Substitutions in a minibinder against YeeA

Our target is YeeA (FIG045374), the methylase subunit of a bacterial type II restriction enzyme; the sequence here may be just one domain of it.

Target sequence: MSGAADRQKLAATPHLFRETRNPDNFIAIPVVSSERRAYIPMDYLSSDVIAGNKLFILPDATKYDFGILESIVHMSWMRMVAGRLETRYSYSKTLVYNDFSWPNVNKMQRDRITETAQSILDARKLYPDSSLADLYDPLTMPIELRKAHEANDKAVLQAYGLKPSATEAEIVQHLFKMYEKLTAKDDK

We start from this 67-residue minibinder: RELILFDVDEENAESKFDVGKYSVYIYKYKDKYYVVIFDREKNRIPRVYRAKGSLEEIKERAREELQ

The predicted pose of the binder on its target:
Amino acid sequence: MSGAADRQKLAATPHLFRETRNPDNFIAIPVVSSERRAYIPMDYLSSDVIAGNKLFILPDATKYDFGILESIVHMSWMRMVAGRLETRYSYSKTLVYNDFSWPNVNKMQRDRITETAQSILDARKLYPDSSLADLYDPLTMPIELRKAHEANDKAVLQAYGLKPSATEAEIVQHLFKMYEKLTAKDDK
Amino acid sequence: RELILFDVDEENAESKFDVGKYSVYIYKYKDKYYVVIFDREKNRIPRVYRAKGSLEEIKERAREELQ
């Protein structure tokens, strides 16, 4: 139910075409992540540090995909539907990824989220000696990275038709409404 | 698009070898290779990357990086 396939259509501009459809790009997603983090420490193109012995890969990923998955919208969904390993979240392929409702975006919304996703990656690069675990630890998360995430969250929330002030409860309620709408149409 | 699980405890890697404290797992998905570096001492994966070239070229580069 992802709009990712539609986003793979050829763009008119060469830079969008190369960036959007580079088959070497991927997102690495840790299966287990700390309940204290505001975001899942996903990595684009390569992983720096993943706790434990397993991870998910999303092949052929775009920066737009990264922006959506690294947003408070996806984090709110994950917190609601993910299983637990003791206190930590366990990212479920079925519940957290497959059942997640992606927004319908126009070109401007897609380009904005691609831009804010790039800003997250750029903010991480300001701290090349820090692991993702440290960057996403709430005690050590740098201000530049926090601000980049805030900008990405605003852009993603807008793409869902939610206010930038939306609470996690409001986000989850909206996502369940979207999920119910999609599954009702698929029922028979 | 489907998420792919790489789990170092399952015997589904295309190749596996050790370099010091690291275990290197090379996974193949369609026409692509992914290298997972597992740190046996810290029980974590400090690095995952998409690798190009033949399997043997990928193994050699991984050994060189971890020396």

The site centers on a target strand, L55 to L58, with the loop through N53 and K54 at one end and helical residues K93 and Y97 nearby. The binder's first strand pairs with that target strand, while its later strands reach toward target F26. Nothing here is measured: every structure and every effect on binding is a prediction.

Trial 1. R44G with I45L is evaluated for binding, and the predicted call is strongly unfavorable. In the starting design, binder I45 rests against target N53 and K54, and R44 only grazes the neighboring loop. The variant cannot be placed reliably. Glycine may loosen the binder's loop, or leucine may fit differently; we cannot separate the two. The starting design remains the current lead.

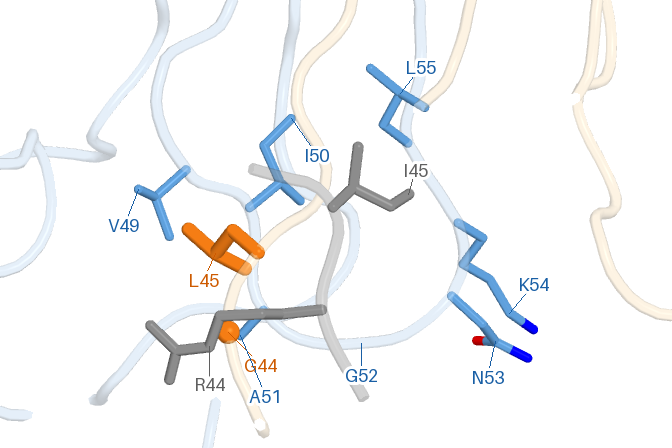
I45L and R44G are overlaid on the earlier pose beside target V49 to L55, with old side chains gray, new ones orange and target residues blue. Here and below, any dashes link polar atoms that lie close in one sampled model; the text follows the consensus of the predictions, so the two can differ.

Trial 2. With N43S and V48I, predicted affinity falls sharply. Binder residue 43 gives up a faint contact with target G52. The larger I48 reaches target F26 and I57 as well as L55, but lacks the backbone hydrogen bond V48 made to target S47. Binder F38 and I45 also leave target N53, and these losses may outweigh the added hydrophobic contact.

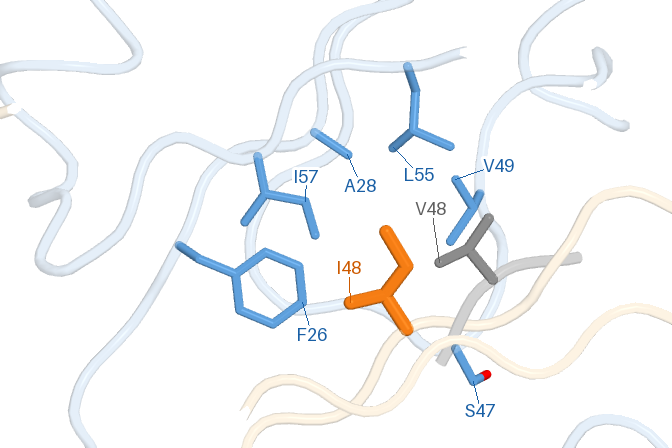
V48I is shown with target F26, S47, L55 and I57.

Trial 3. Modelling L3Y, I45H and V48H suggests much poorer binding. In the current lead, binder L3 nestles among target I29, F56, L58, Y91, K93 and Y97, and V48 touches target L55. No dependable pose emerges. Three aliphatic side chains become rings with polar groups, which plausibly suit these surfaces less well.

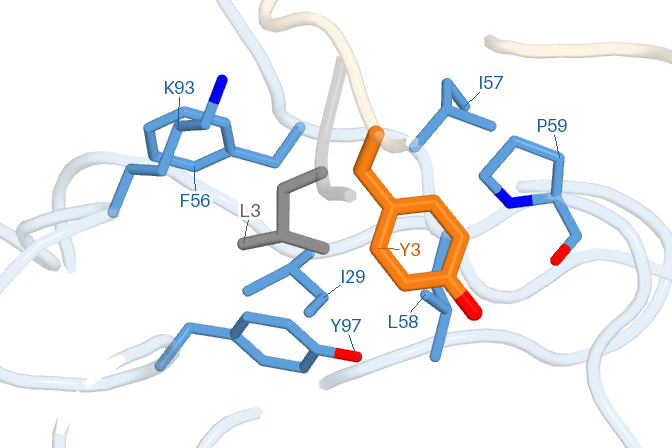
L3Y is overlaid on the earlier pose among target I29, F56, L58, K93 and Y97.

Trial 4. The model suggests that L5K, F6Q and Y49V leave affinity far lower than before. Binder L5 normally lies against target K54 and F56, and F6 against I57, whereas binder Y49 is peripheral. The variant's placement is uncertain, but polar side chains probably cover this strand poorly, and the new lysine could repel target K54.

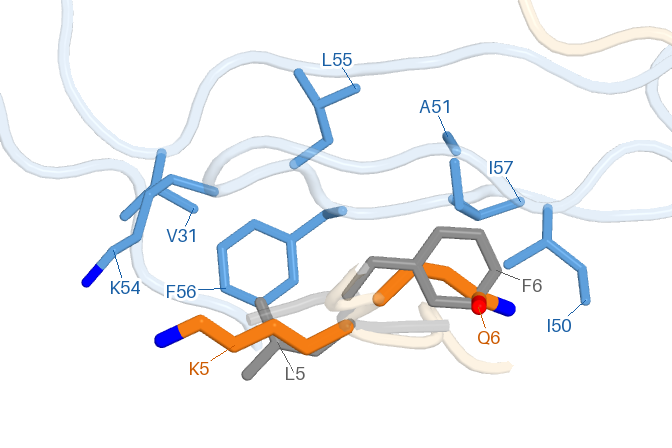
F6Q and L5K are shown near target K54, L55, F56 and I57.

Trial 5. For E2D, I4M and K32L, the predicted call is neutral. Binder D2 preserves the salt bridge to target K93, and M4 preserves the backbone bond to target I57. L32 gives up the lysine's contacts with target P23 and D60. As the pose shifts, binder Y34 gains a hydrogen bond to D60, perhaps compensating. None of these substitutions is carried forward.

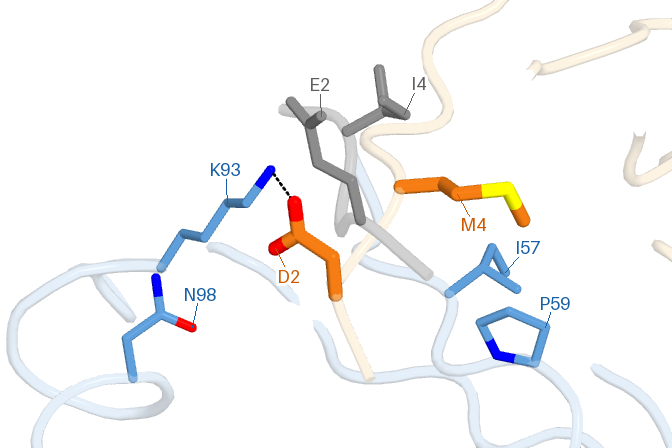
E2D and I4M are shown with target I57, P59 and K93.

Trial 6. With Y34K, V36P and I45F, expected affinity drops steeply. Binder Y34 had covered target F26 and I57, V36 had brushed L55, and I45 had met N53 and K54. The model finds no convincing complex. Losing the aromatic ring could matter, as could the bulk of F45 or a proline interrupting the hydrogen bonds of a binder strand.

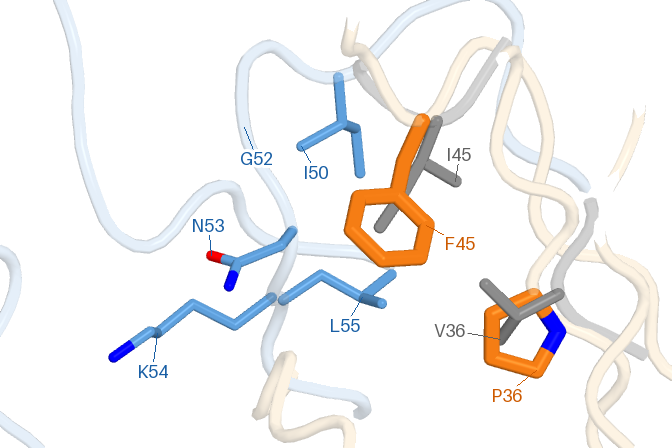
I45F and V36P are overlaid on the earlier pose near target N53, K54 and L55.

Trial 7. Modelling L3M, I4R and K52I points to poorer binding. The pose moves, and binder M3 leaves target F56 and K93, settling against L58, D65, Y97 and W102. Binder R4 lacks the backbone bond to target I57, and I52 cannot keep the salt bridge to target D24. The first strand appears to have slipped from its seat.

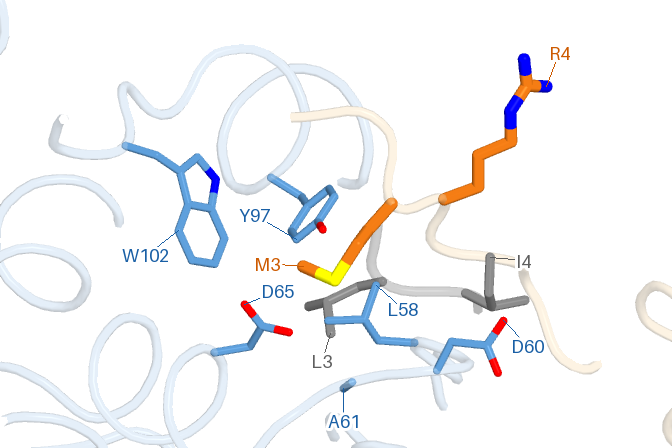
L3M and I4R are shown near target L58, D65, Y97 and W102, with the old binder overlaid on the new pose.

Trial 8. The model suggests that L5W, F6R and N43F leave affinity much lower. Binder L5 and F6 had lined target K54 to I57, with N43 at the edge of target G52. Now no pose can be trusted. Tryptophan may crowd the strand pairing, and arginine brings charge to a hydrophobic contact, though neither is tested alone.

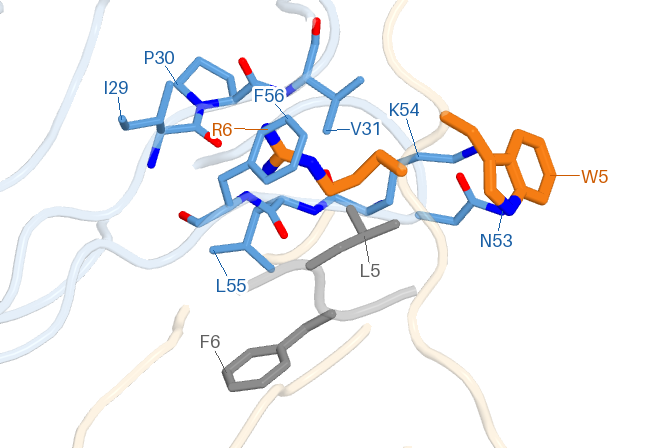
F6R and L5W are overlaid on the earlier pose beside target K54, L55 and F56.

Trial 9. R1T, L3F and L5I together draw a strongly unfavorable prediction. Binder T1 loses the arginine's salt bridge to target D65 and its hydrogen bond to Y97, while I5 keeps target F56 but trades K54 for K93. Binder F3 sits much as M3 did, toward target W102 and without the backbone bond to K93. Leucine's shape may fit the original pocket better.

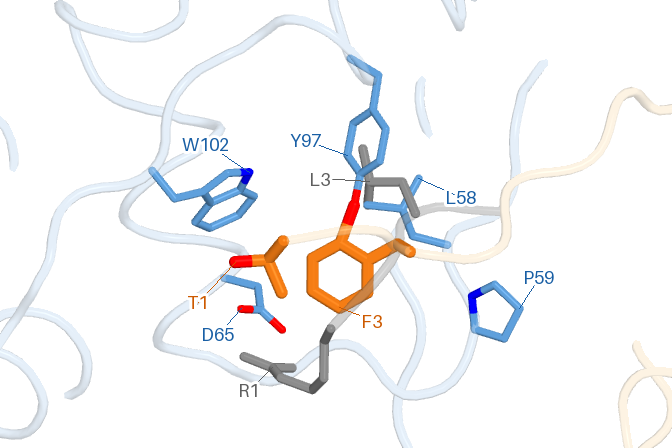
L3F and R1T are shown near target L58, D65, Y97 and W102, with the old binder overlaid on the new pose.

Trial 10. With D7A and F38V, computed affinity falls a long way. Binder A7 cannot form the salt bridge to target K54, and the smaller V38 no longer reaches target N53. The pose shifts, also breaking the bridge from binder E2 to target K93. New contacts with target D48 and V49 apparently do not make up for this.

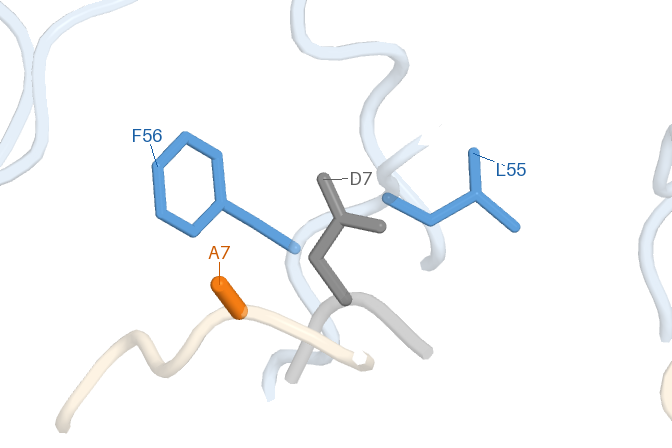
D7A is shown near target L55 and F56, with the old binder overlaid on the new pose.

Trial 11. Modelling N43D, R44Q and R50Q suggests better binding. Binder residues 43 and 44 previously only skimmed the target; now D43 makes a backbone hydrogen bond with target G52, and Q44 leans on target V49. Binder Q50 stays against target F26 but gives up the salt bridge to D24. A closer fit between the loops may explain the gain, though no single substitution can claim it. This variant becomes the current lead.

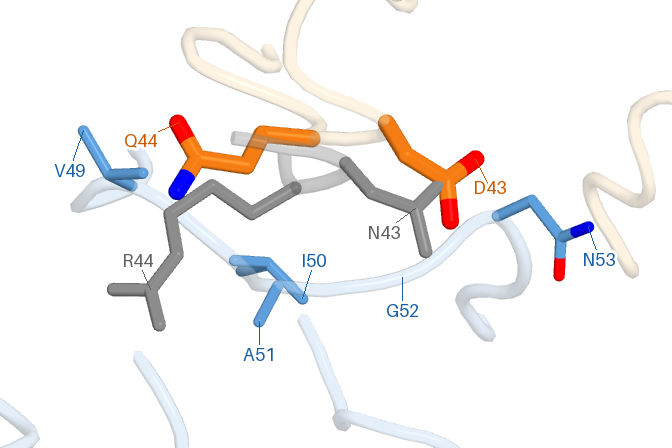
R44Q and N43D are shown beside target V49, G52 and N53.

Trial 12. The model suggests that F6V and K30R leave affinity lower than before. Binder R30 keeps the lysine's salt bridge to target D60. Binder V6 retains the backbone bond to target L55 and touches I57, but loses the ring's contacts with N53 and K54. That makes the smaller side chain the likelier cause, and we keep the current lead.

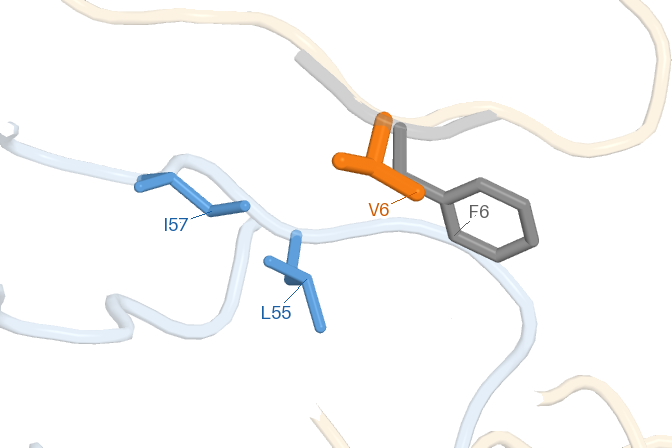
F6V is shown with target L55 and I57, with the old binder overlaid on the new pose.

Trial 13. For V8P and R61K, the predicted call is favorable. Binder P8 loses valine's backbone hydrogen bond with target N53 and hardly meets the target, while binder residue 61 has no lasting contact before or after. However, binder D43 now hydrogen-bonds to N53, and I45 also contacts it. Proline may stiffen its loop helpfully, but the contacts do not settle the cause. Both substitutions join the current lead.

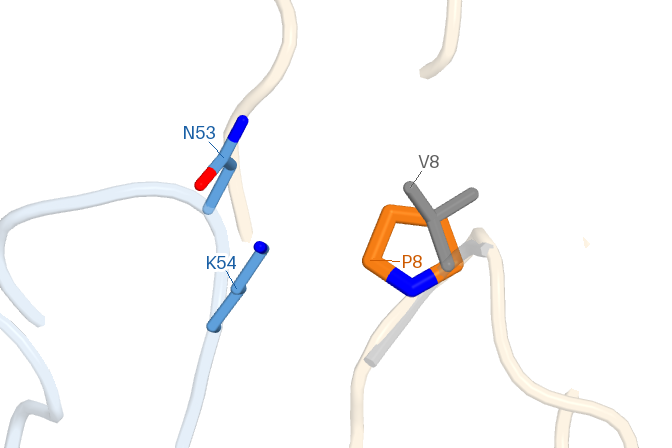
V8P is shown near target N53 and K54, with the old binder overlaid on the new pose.

Trial 14. With L3K, I45Y and R47M, predicted affinity falls heavily. In the current lead, binder L3 fills its pocket, I45 meets target N53 and K54, and R47 lies against target F17. The variant has no well-defined pose. A charge in the largely hydrophobic pocket is a plausible cause, although the other substitutions may contribute.

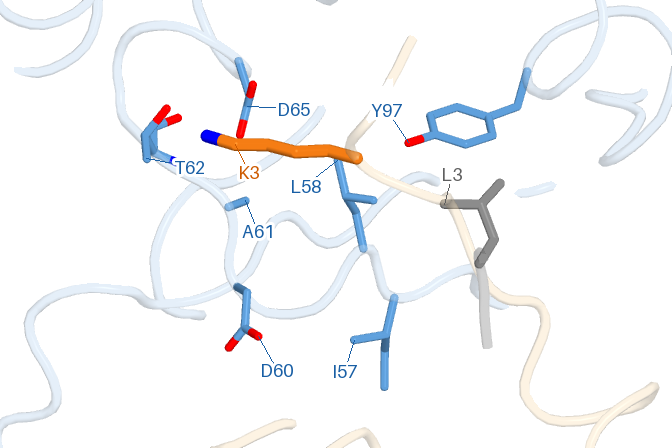
L3K is overlaid on the earlier pose near target L58, D65 and Y97.

Trial 15. Modelling R47H and Q50S suggests essentially unchanged binding. Binder H47 keeps target F17 and adds a hydrogen bond to target D48. Binder S50 keeps target F26, trading contact with N22 for a hydrogen bond to D24. These positions seem to tolerate other polar side chains, and the current lead stands.

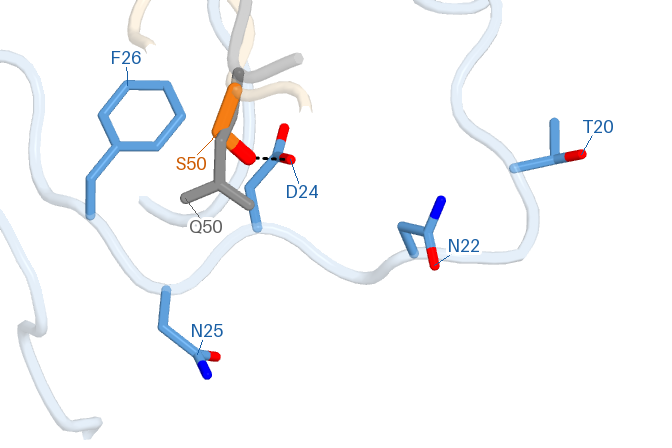
Q50S is shown with target N22, D24 and F26.

The best design is therefore the one from trial 13, carrying V8P, N43D, R44Q, R50Q and R61K. It is predicted to bind far better than the starting design, with a confidently modelled interface.

Final sequence: RELILFDPDEENAESKFDVGKYSVYIYKYKDKYYVVIFDREKDQIPRVYQAKGSLEEIKEKAREELQ

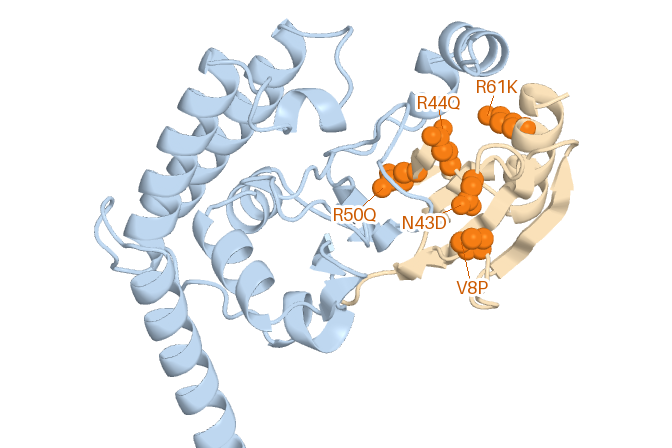
The final complex is shown with the target pale blue, the binder pale orange and the side chains that differ from the start as orange spheres.

So what does this target want? The predictions favor a binder strand paired through I4 and F6 with target I57 and L55. They favor leucine at binder position 3, among target F56, L58, K93 and Y97, with a hydrophobic L5 and an aromatic F6 following. Binder Y34 and V48 cover target F26 and I57. Around this core, charges are complementary: binder R1 meets target D65, E2 meets K93, D7 meets K54, and K30 and K32 meet D60. Binder F38, D43 and I45 gather around target N53, while binder positions 47 and 50 appear more forgiving.

The predictions argue against polar or charged side chains at binder positions 3, 5 and 6, larger ones at position 3, a smaller one at position 6, replacing I45, and removing the D7 charge. Since every trial combines substitutions, these preferences remain inferences about individual positions.